# Substitutions in a minibinder against Listeria precorrin-2 dehydrogenase

The target was precorrin-2 dehydrogenase from Listeria, an enzyme of siroheme biosynthesis.

Target sequence: MKYPIMLDITGKRVVIIGGGNVALRKIKGLIDTGADILVVAPHILPEIKAFDVRIKEEAYRTEHLEGAFMLFICTNNPEVNQMVLRDSKPDQLVNDTTEQANSHFFNMATVMKNDLLVGISTVGGNPGYAKKVKREIGQLVENIATEEIKNRNK

Starting binder, 94 residues: SDDDEDSKAYAAETKDGKIKIVLIVDDDPDEDEIDLEIYVYTYKGGKRNFKLNRYIISVPKSEKKNVEKIFEKVVKVFEKKFGKKFKIRIKKLN

Backbone model:
């Protein structure tokens, strides 16, 4: 069973190996964290380049992992993915989006309103179920925040 | 199928570079709607010193052809809010 945590990665180097839609999804979750994000891939989506992140549009090299606190493996090239995994060090947190058994951590779906952050994981569930739960929880969080304001103003 | 129209980047920024708006299309094939994710950067001194606001607009899939027009309307809303003019950029991967 996995242990849910909130991790402060402000100022930490995070390296994303991959430049497609999976990498884009990871960046969306990271962009507000204050992390130092580097994206490495031979081809990188313009949506990724639109974010304020560091870009190296080139083939993966071992040196790209230097200083990384956390890294994401999300290419469509199994040989590159294996190489990155092999090059990673024991003190680097790895999320291998192509093989969950290699990962030290997993992202949760999140809902945030004001001071409330809710992490959602449907352990063993499918992606469609997790997305539906996130949507329903989002509405619930909105209702709670509205009710809390009303109670304070009474 | 055609090259990935979903990879279009929609961006607008003020002349002084202090405010940047980015729109990304999230087209989930399992949904009846698409999500237009809007990121508004407000820079306060340097490139990595910003405040970020996020907005989501859900529209029917039939509106996917109209995303550029929707983005122009979004930009006009923020022009009014900030009292500043924006330059719009649309980039394709092809």
């Amino acid at each position: 069973m996995k242990y849910p945590i909130m991790l402060d990665i402000t100022g930490k180097r995070v390296v994303i190996i991959g430049g497609g839609n999976v990498a884009l999804r990871k960046i969306k979750g990271l962009i507000d964290t204050g992390a130092d994000i580097l994206v490495v891939a031979p081809h990188i989506l313009p949506e990724i380049k639109a974010f304020d992140v560091r870009i190296k549009e080139e083939a993966y090299r071992t040196e790209h992992l230097e200083g990384a606190f956390m890294l994401f493996i999300c290419t469509n090239n199994p040989e590159v993915n294996q190489m990155v995994l092999r090059d990673s060090k024991p003190d680097q947190l790895v999320n291998d989006t192509t093989e969950q058994a290699n990962s030290h951590f997993f992202n949760m779906a999140t809902v945030m309103k004001n001071d409330l952050l809710v992490g959602i994981s449907t352990v063993g569930g499918n992606p469609g179920y997790a997305k539906k739960v996130k949507r329903e929880i989002g509405q619930l969080v909105e209702n709670i925040a509205t009710e809390e304001i009303k109670n304070r103003n009474k | 199928s055609d090259d990935d129209e979903d990879s279009k980047a929609y961006a607008a920024e003020t002349k002084d570079g202090k405010i940047k708006i980015v729109l990304i299309v999230d087209d989930d094939p399992d949904e009846d709607e698409i999500d237009l994710e809007i990121y508004v950067y407000t820079y306060k001194g340097g490139k990595r010193n910003f405040k970020l606001n996020r907005y989501i607009i859900s529209v029917p899939k039939s509106e996917k052809k109209n995303v550029e027009k929707i983005f122009e309307k979004v930009v006009k809303v923020f022009e009014k809010k900030f009292g500043k003019k924006f330059k719009i950029r649309i980039k394709k991967l092809n």

The site on the target included the nonpolar residues I31, P46, A50 and F51, set among charged ones such as K28, D32, E47 and D52. The binder faced these helices and loops mainly with its strands and loops.

All structures and binding effects described here were computed, and none was measured. Each step made one substitution in the template, meaning the best design up to that point, and was judged against it.

## Step 1: A9W

A9W reduced predicted binding. On the binder's first strand, the methyl group of A9 had rested against target P46. With tryptophan there, the binder could not be placed reliably on the target, possibly because the indole ring needed more room than was available. The template kept alanine.

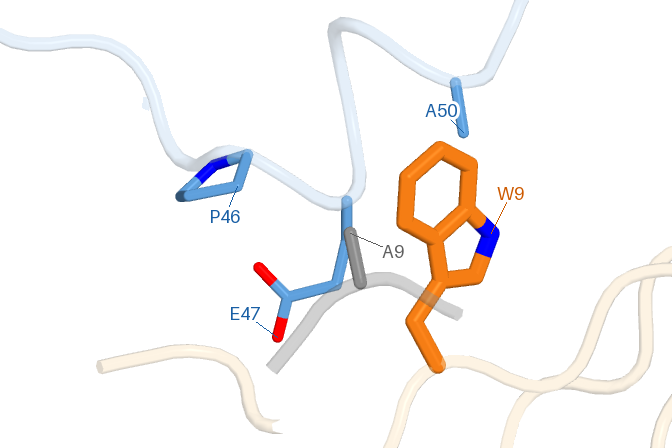
A9W, with the old side chain in gray, the new one in orange, and target P46, E47 and A50 in blue. The close-ups each come from a single predicted structure, whose polar contacts are dashed; some don't hold up in repeat predictions, and the text doesn't count them.

## Step 2: Y41N

Computed binding went down with Y41N. The tyrosine, on the binder's third strand, had lain against target F51 and D52 and hydrogen-bonded to the D52 backbone. The variant had no dependable pose. Asparagine can also form hydrogen bonds, but it probably lacked the reach and surface of the ring, and Y41 stayed.

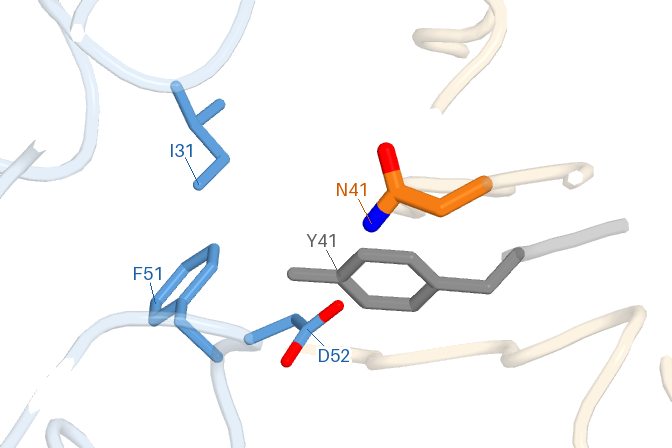
Y41N beside target I31, F51 and D52.

## Step 3: Y39M

Y39M, on the same strand, reduced predicted binding and was set aside. Binder Y39 had made an aromatic contact with target F51, whereas the variant's placement was uncertain. A flexible methionine, although hydrophobic, may have been a poor replacement for a flat, rigid ring.

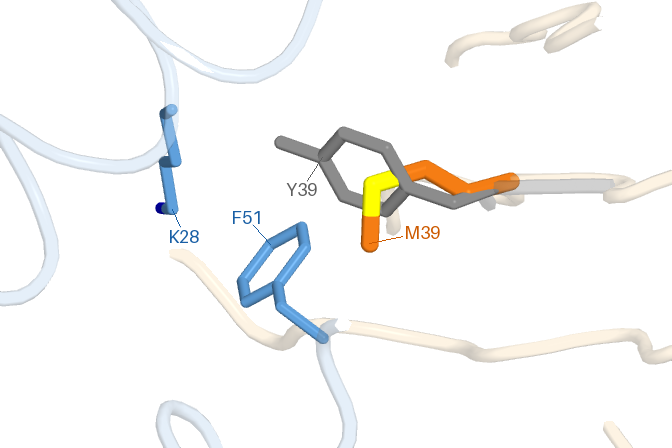
Y39M overlaid on the template's pose, with target K28 and F51.

## Step 4: R48I

With R48I, computed binding went down. This binder loop arginine had formed a salt bridge with target D36 while lying near the like charge of target R54. Isoleucine removed the charge behind both interactions, and no clear binding mode remained. The attraction may have outweighed the repulsion, and arginine was retained.

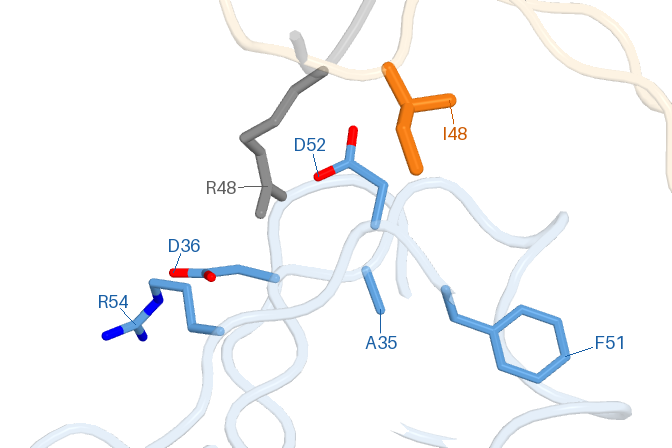
R48I overlaid on the template's pose, with target A35, D36, F51, D52 and R54.

## Step 5: A9K

Predicted binding was reduced by A9K, which was not kept. A long, charged side chain replaced the methyl group next to target P46, and the pose became unreliable. Lysine might in principle have paired with target E47, but crowding or partial burial of its charge could have cost more.

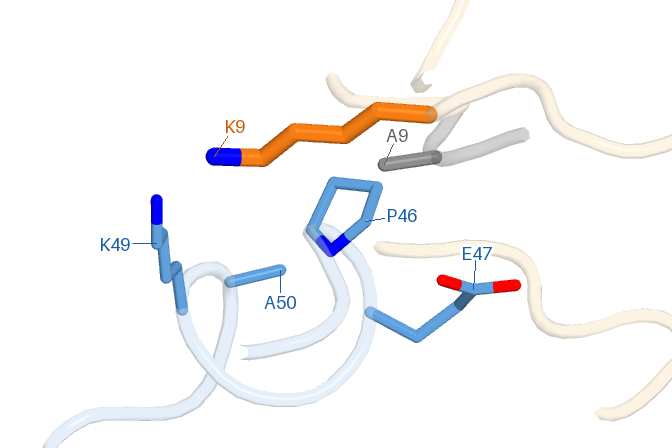
A9K overlaid on the template's pose, with target P46, E47, K49 and A50.

## Step 6: I24H

I24H sent computed binding down. From the binder's second strand, I24 had nestled against target E47 and F51, while the histidine variant could not be positioned with confidence. A polar imidazole probably suited the phenyl ring of F51 less well than a branched hydrocarbon did. Isoleucine remained.

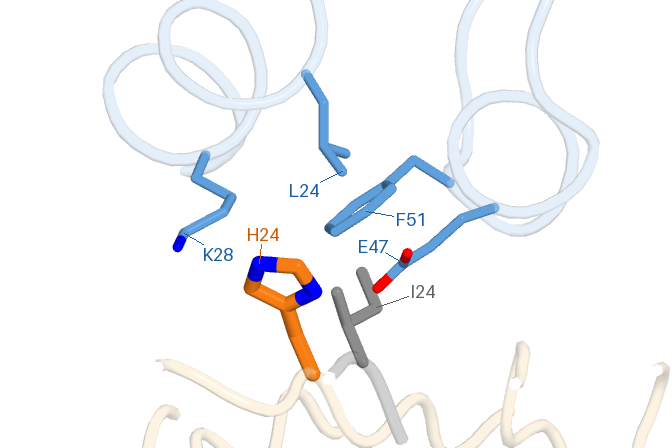
I24H among target L24, K28, E47 and F51.

## Step 7: A9S

A9S reduced predicted binding. Serine added only a hydroxyl to the side chain that had touched target P46, yet the binder's placement became uncertain. Bulk alone was therefore unlikely to explain tryptophan, lysine and serine together. The position appeared to prefer something both small and nonpolar, and it stayed alanine.

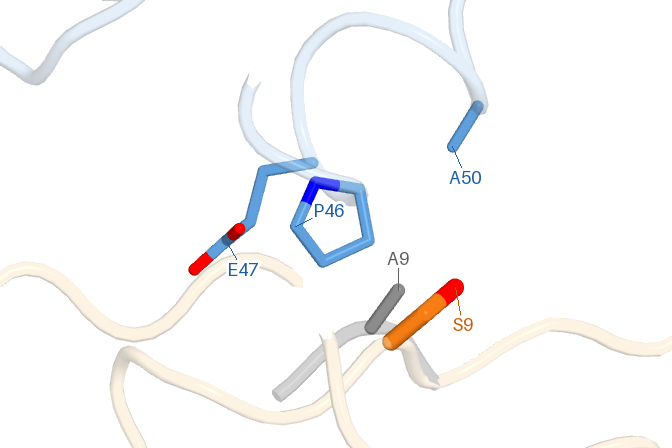
A9S overlaid on the template's pose, with target P46, E47 and A50.

## Step 8: L52K

Computed binding went down after L52K, so leucine was kept. In a binder loop, L52 had leaned on target I31 and D32. Lysine offered a charge complementary to D32 but gave no trustworthy pose, suggesting that leucine's nonpolar surface was worth more than a possible salt bridge.

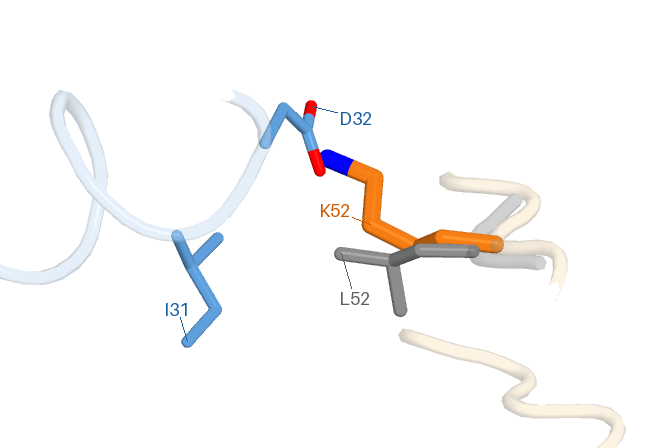
L52K overlaid on the template's pose, with target I31 and D32.

## Step 9: D6Y

D6Y reduced predicted binding and was dropped. D6, in the binder's first helix, had only grazed target E47, and the tyrosine variant had no well-defined placement. So faint a contact did not explain the loss.

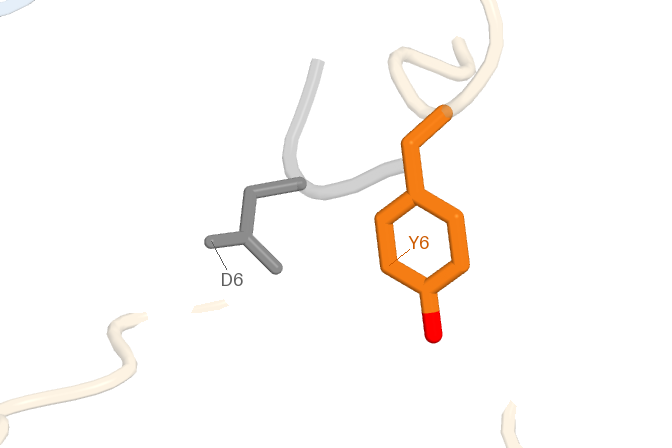
D6Y overlaid on the template's pose, with no target residue near enough to draw.

## Step 10: K47N

Predicted binding was essentially unchanged by K47N. The binder's loop lysine had lain against target D52, whereas asparagine made no lasting contact with the target. That contact apparently contributed little. With nothing gained, the template kept K47.

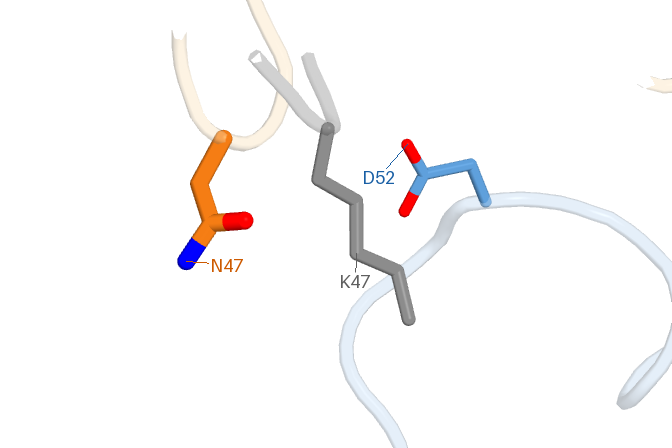
K47N near target D52.

## Step 11: K8Y

With K8Y, computed binding went down, and lysine stayed. K8, on the binder's first strand, had just brushed target E47, and the variant could not be placed reliably. A loose attraction between the opposite charges may have been lost, but the contacts gave no firm explanation.

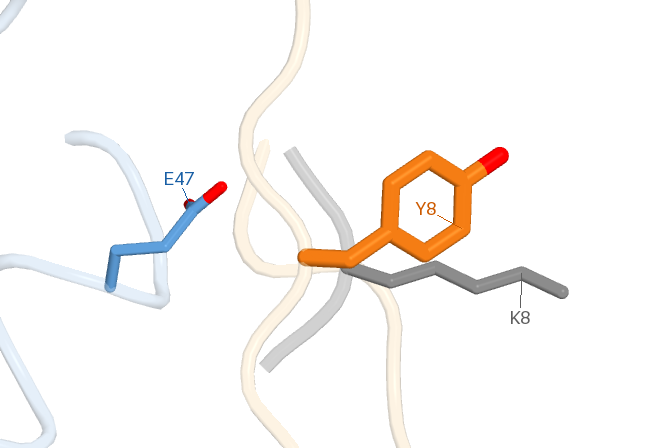
K8Y overlaid on the template's pose, with target E47.

## Step 12: K91L

K91L improved predicted binding. On the binder's fifth strand, lysine had made no persistent contact, while leucine settled against target A50. Covering that alanine's methyl group probably extended the hydrophobic contact already made by binder V22. This variant became the template.

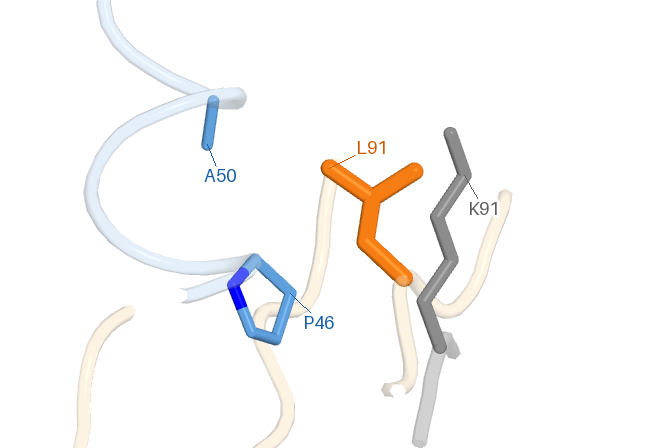
K91L beside target P46 and A50.

## Step 13: L91E

Predicted binding was greatly reduced by L91E, and leucine was retained. Glutamate replaced the side chain that had covered target A50, leaving the pose in doubt. A carboxylate is costly to strip of water, and this nonpolar patch probably offered little in return.

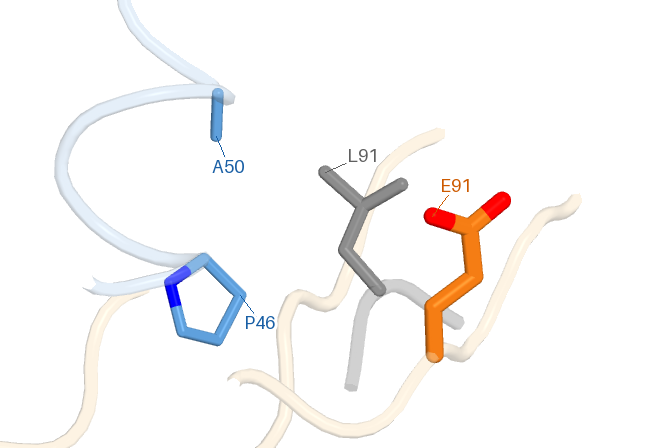
L91E overlaid on the template's pose, with target P46 and A50.

## Step 14: L91Q

Computed binding went down with L91Q. Glutamine lost the contact with target A50 and formed no steady replacement, while binder A9 shifted from target E47, its partner in this template, to P46. Lysine, glutamate and glutamine had all fared worse than leucine, which pointed to a need for nonpolar surface rather than neutrality alone. L91 was carried forward.

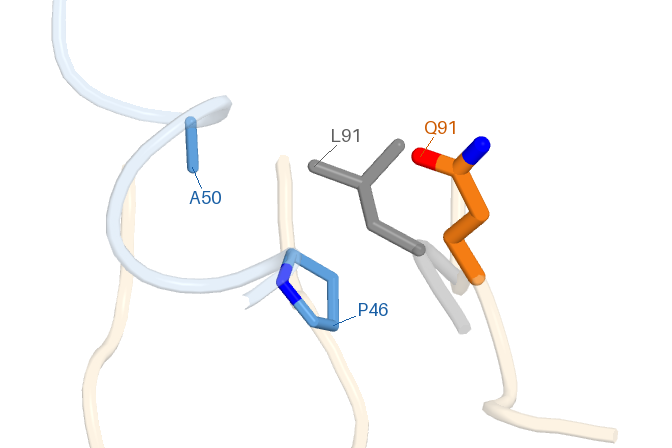
L91Q beside target P46 and A50.

## Step 15: S7R

With S7R, computed binding went up. Serine, in a binder loop, had touched only target P46. Arginine kept that contact, reached L45, hydrogen-bonded to N21 and formed a salt bridge with E47. Its long hydrocarbon stem and charged tip seemed well matched to this mix of nonpolar and polar neighbors. R7 joined L91 in the template.

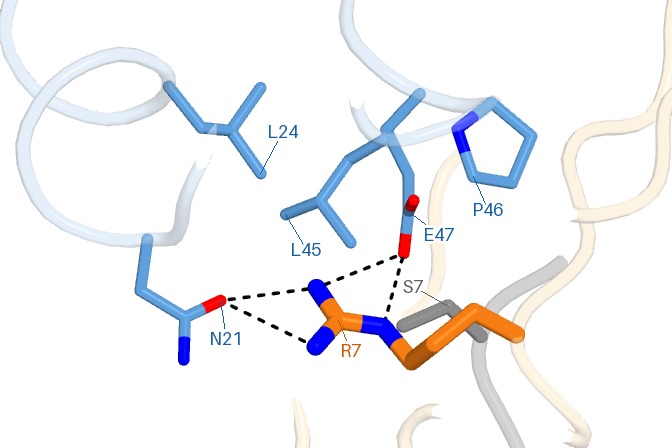
S7R among target N21, L24, L45, P46 and E47.

## Step 16: R7N

R7N sharply reduced predicted binding. Asparagine merely skimmed target L45, P46 and E47, and both the hydrogen bond to N21 and the salt bridge were gone. Like serine, it is short and neutral, so the position appeared to reward reach and positive charge, although these variants did not separate the two. Arginine stayed.

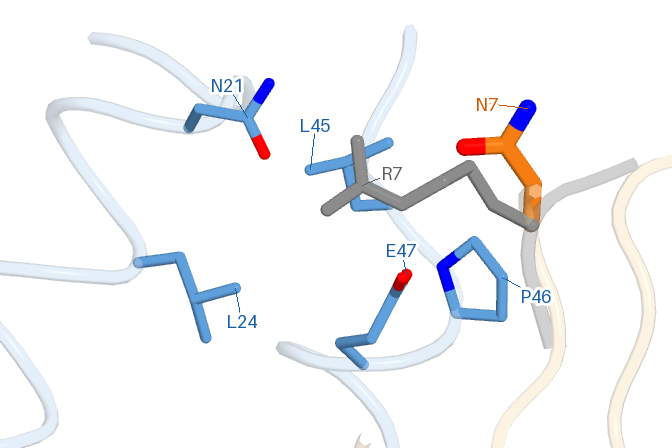
R7N among target N21, L24, L45, P46 and E47.

## Step 17: A11V

Predicted binding was improved by A11V, which entered the template. Alanine, on the binder's first strand, had made no steady contact, whereas valine reached target A50. Its branched side chain, well suited to a strand, probably added nonpolar cover there.

Contacts also moved elsewhere. Binder K20 gained a salt bridge with target D52, binder Y43 came against the same residue, and binder R48 hydrogen-bonded to the backbone of target I31. Meanwhile, binder Y41 lost its packing and hydrogen bond with target D52, and binder L52 left target I31. The gain may therefore have reflected this rearrangement as well as the valine's own contact.

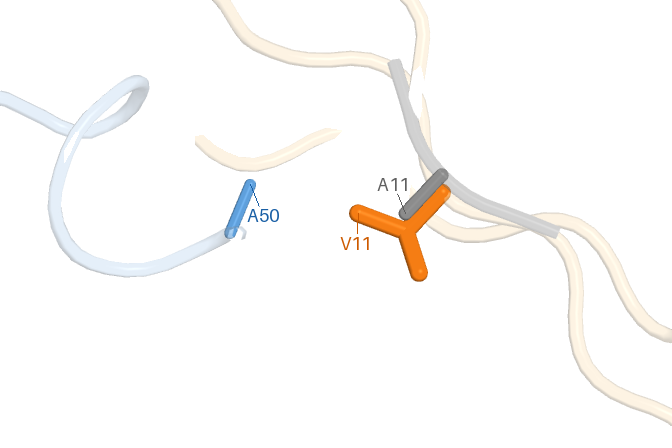
A11V beside target A50.

## The design with S7R, A11V and K91L

The best design carried S7R, A11V and K91L. Its predicted binding was greatly improved over the start, and its interface was modelled with confidence.

Final sequence: SDDDEDRKAYVAETKDGKIKIVLIVDDDPDEDEIDLEIYVYTYKGGKRNFKLNRYIISVPKSEKKNVEKIFEKVVKVFEKKFGKKFKIRILKLN

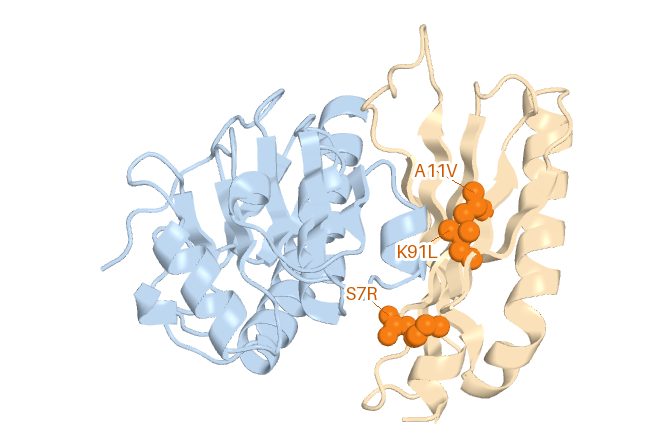
The final complex, with the target in pale blue, the binder in pale orange, and side chains that differ from the start as orange spheres.

## What this target wanted from a binder

The predictions favored nonpolar cover for target P46, A50 and F51. Binder V11, V22 and L91 gathered around A50, binder I24 and the aromatic Y39 met F51, and binder L93 lay against P46. Position 9 did best as a small alanine.

Around this patch, they favored long, positively charged side chains at binder positions 7 and 48, where arginines paired with target E47 and D52 in the final model. Salt bridges from binder K20, E31, E37 and R54 to target D52, K131, K28 and D32, respectively, were also present, but those positions were never varied.

The predictions argued against polar or charged replacements at binder positions 9, 24, 52 and 91, above all glutamate at 91. They also disfavored bulk at 9, short neutral residues at 7, isoleucine at 48, tyrosine at 6 or 8, and loss of the ring at 39 or 41, although position 41 was tested only before its contacts changed.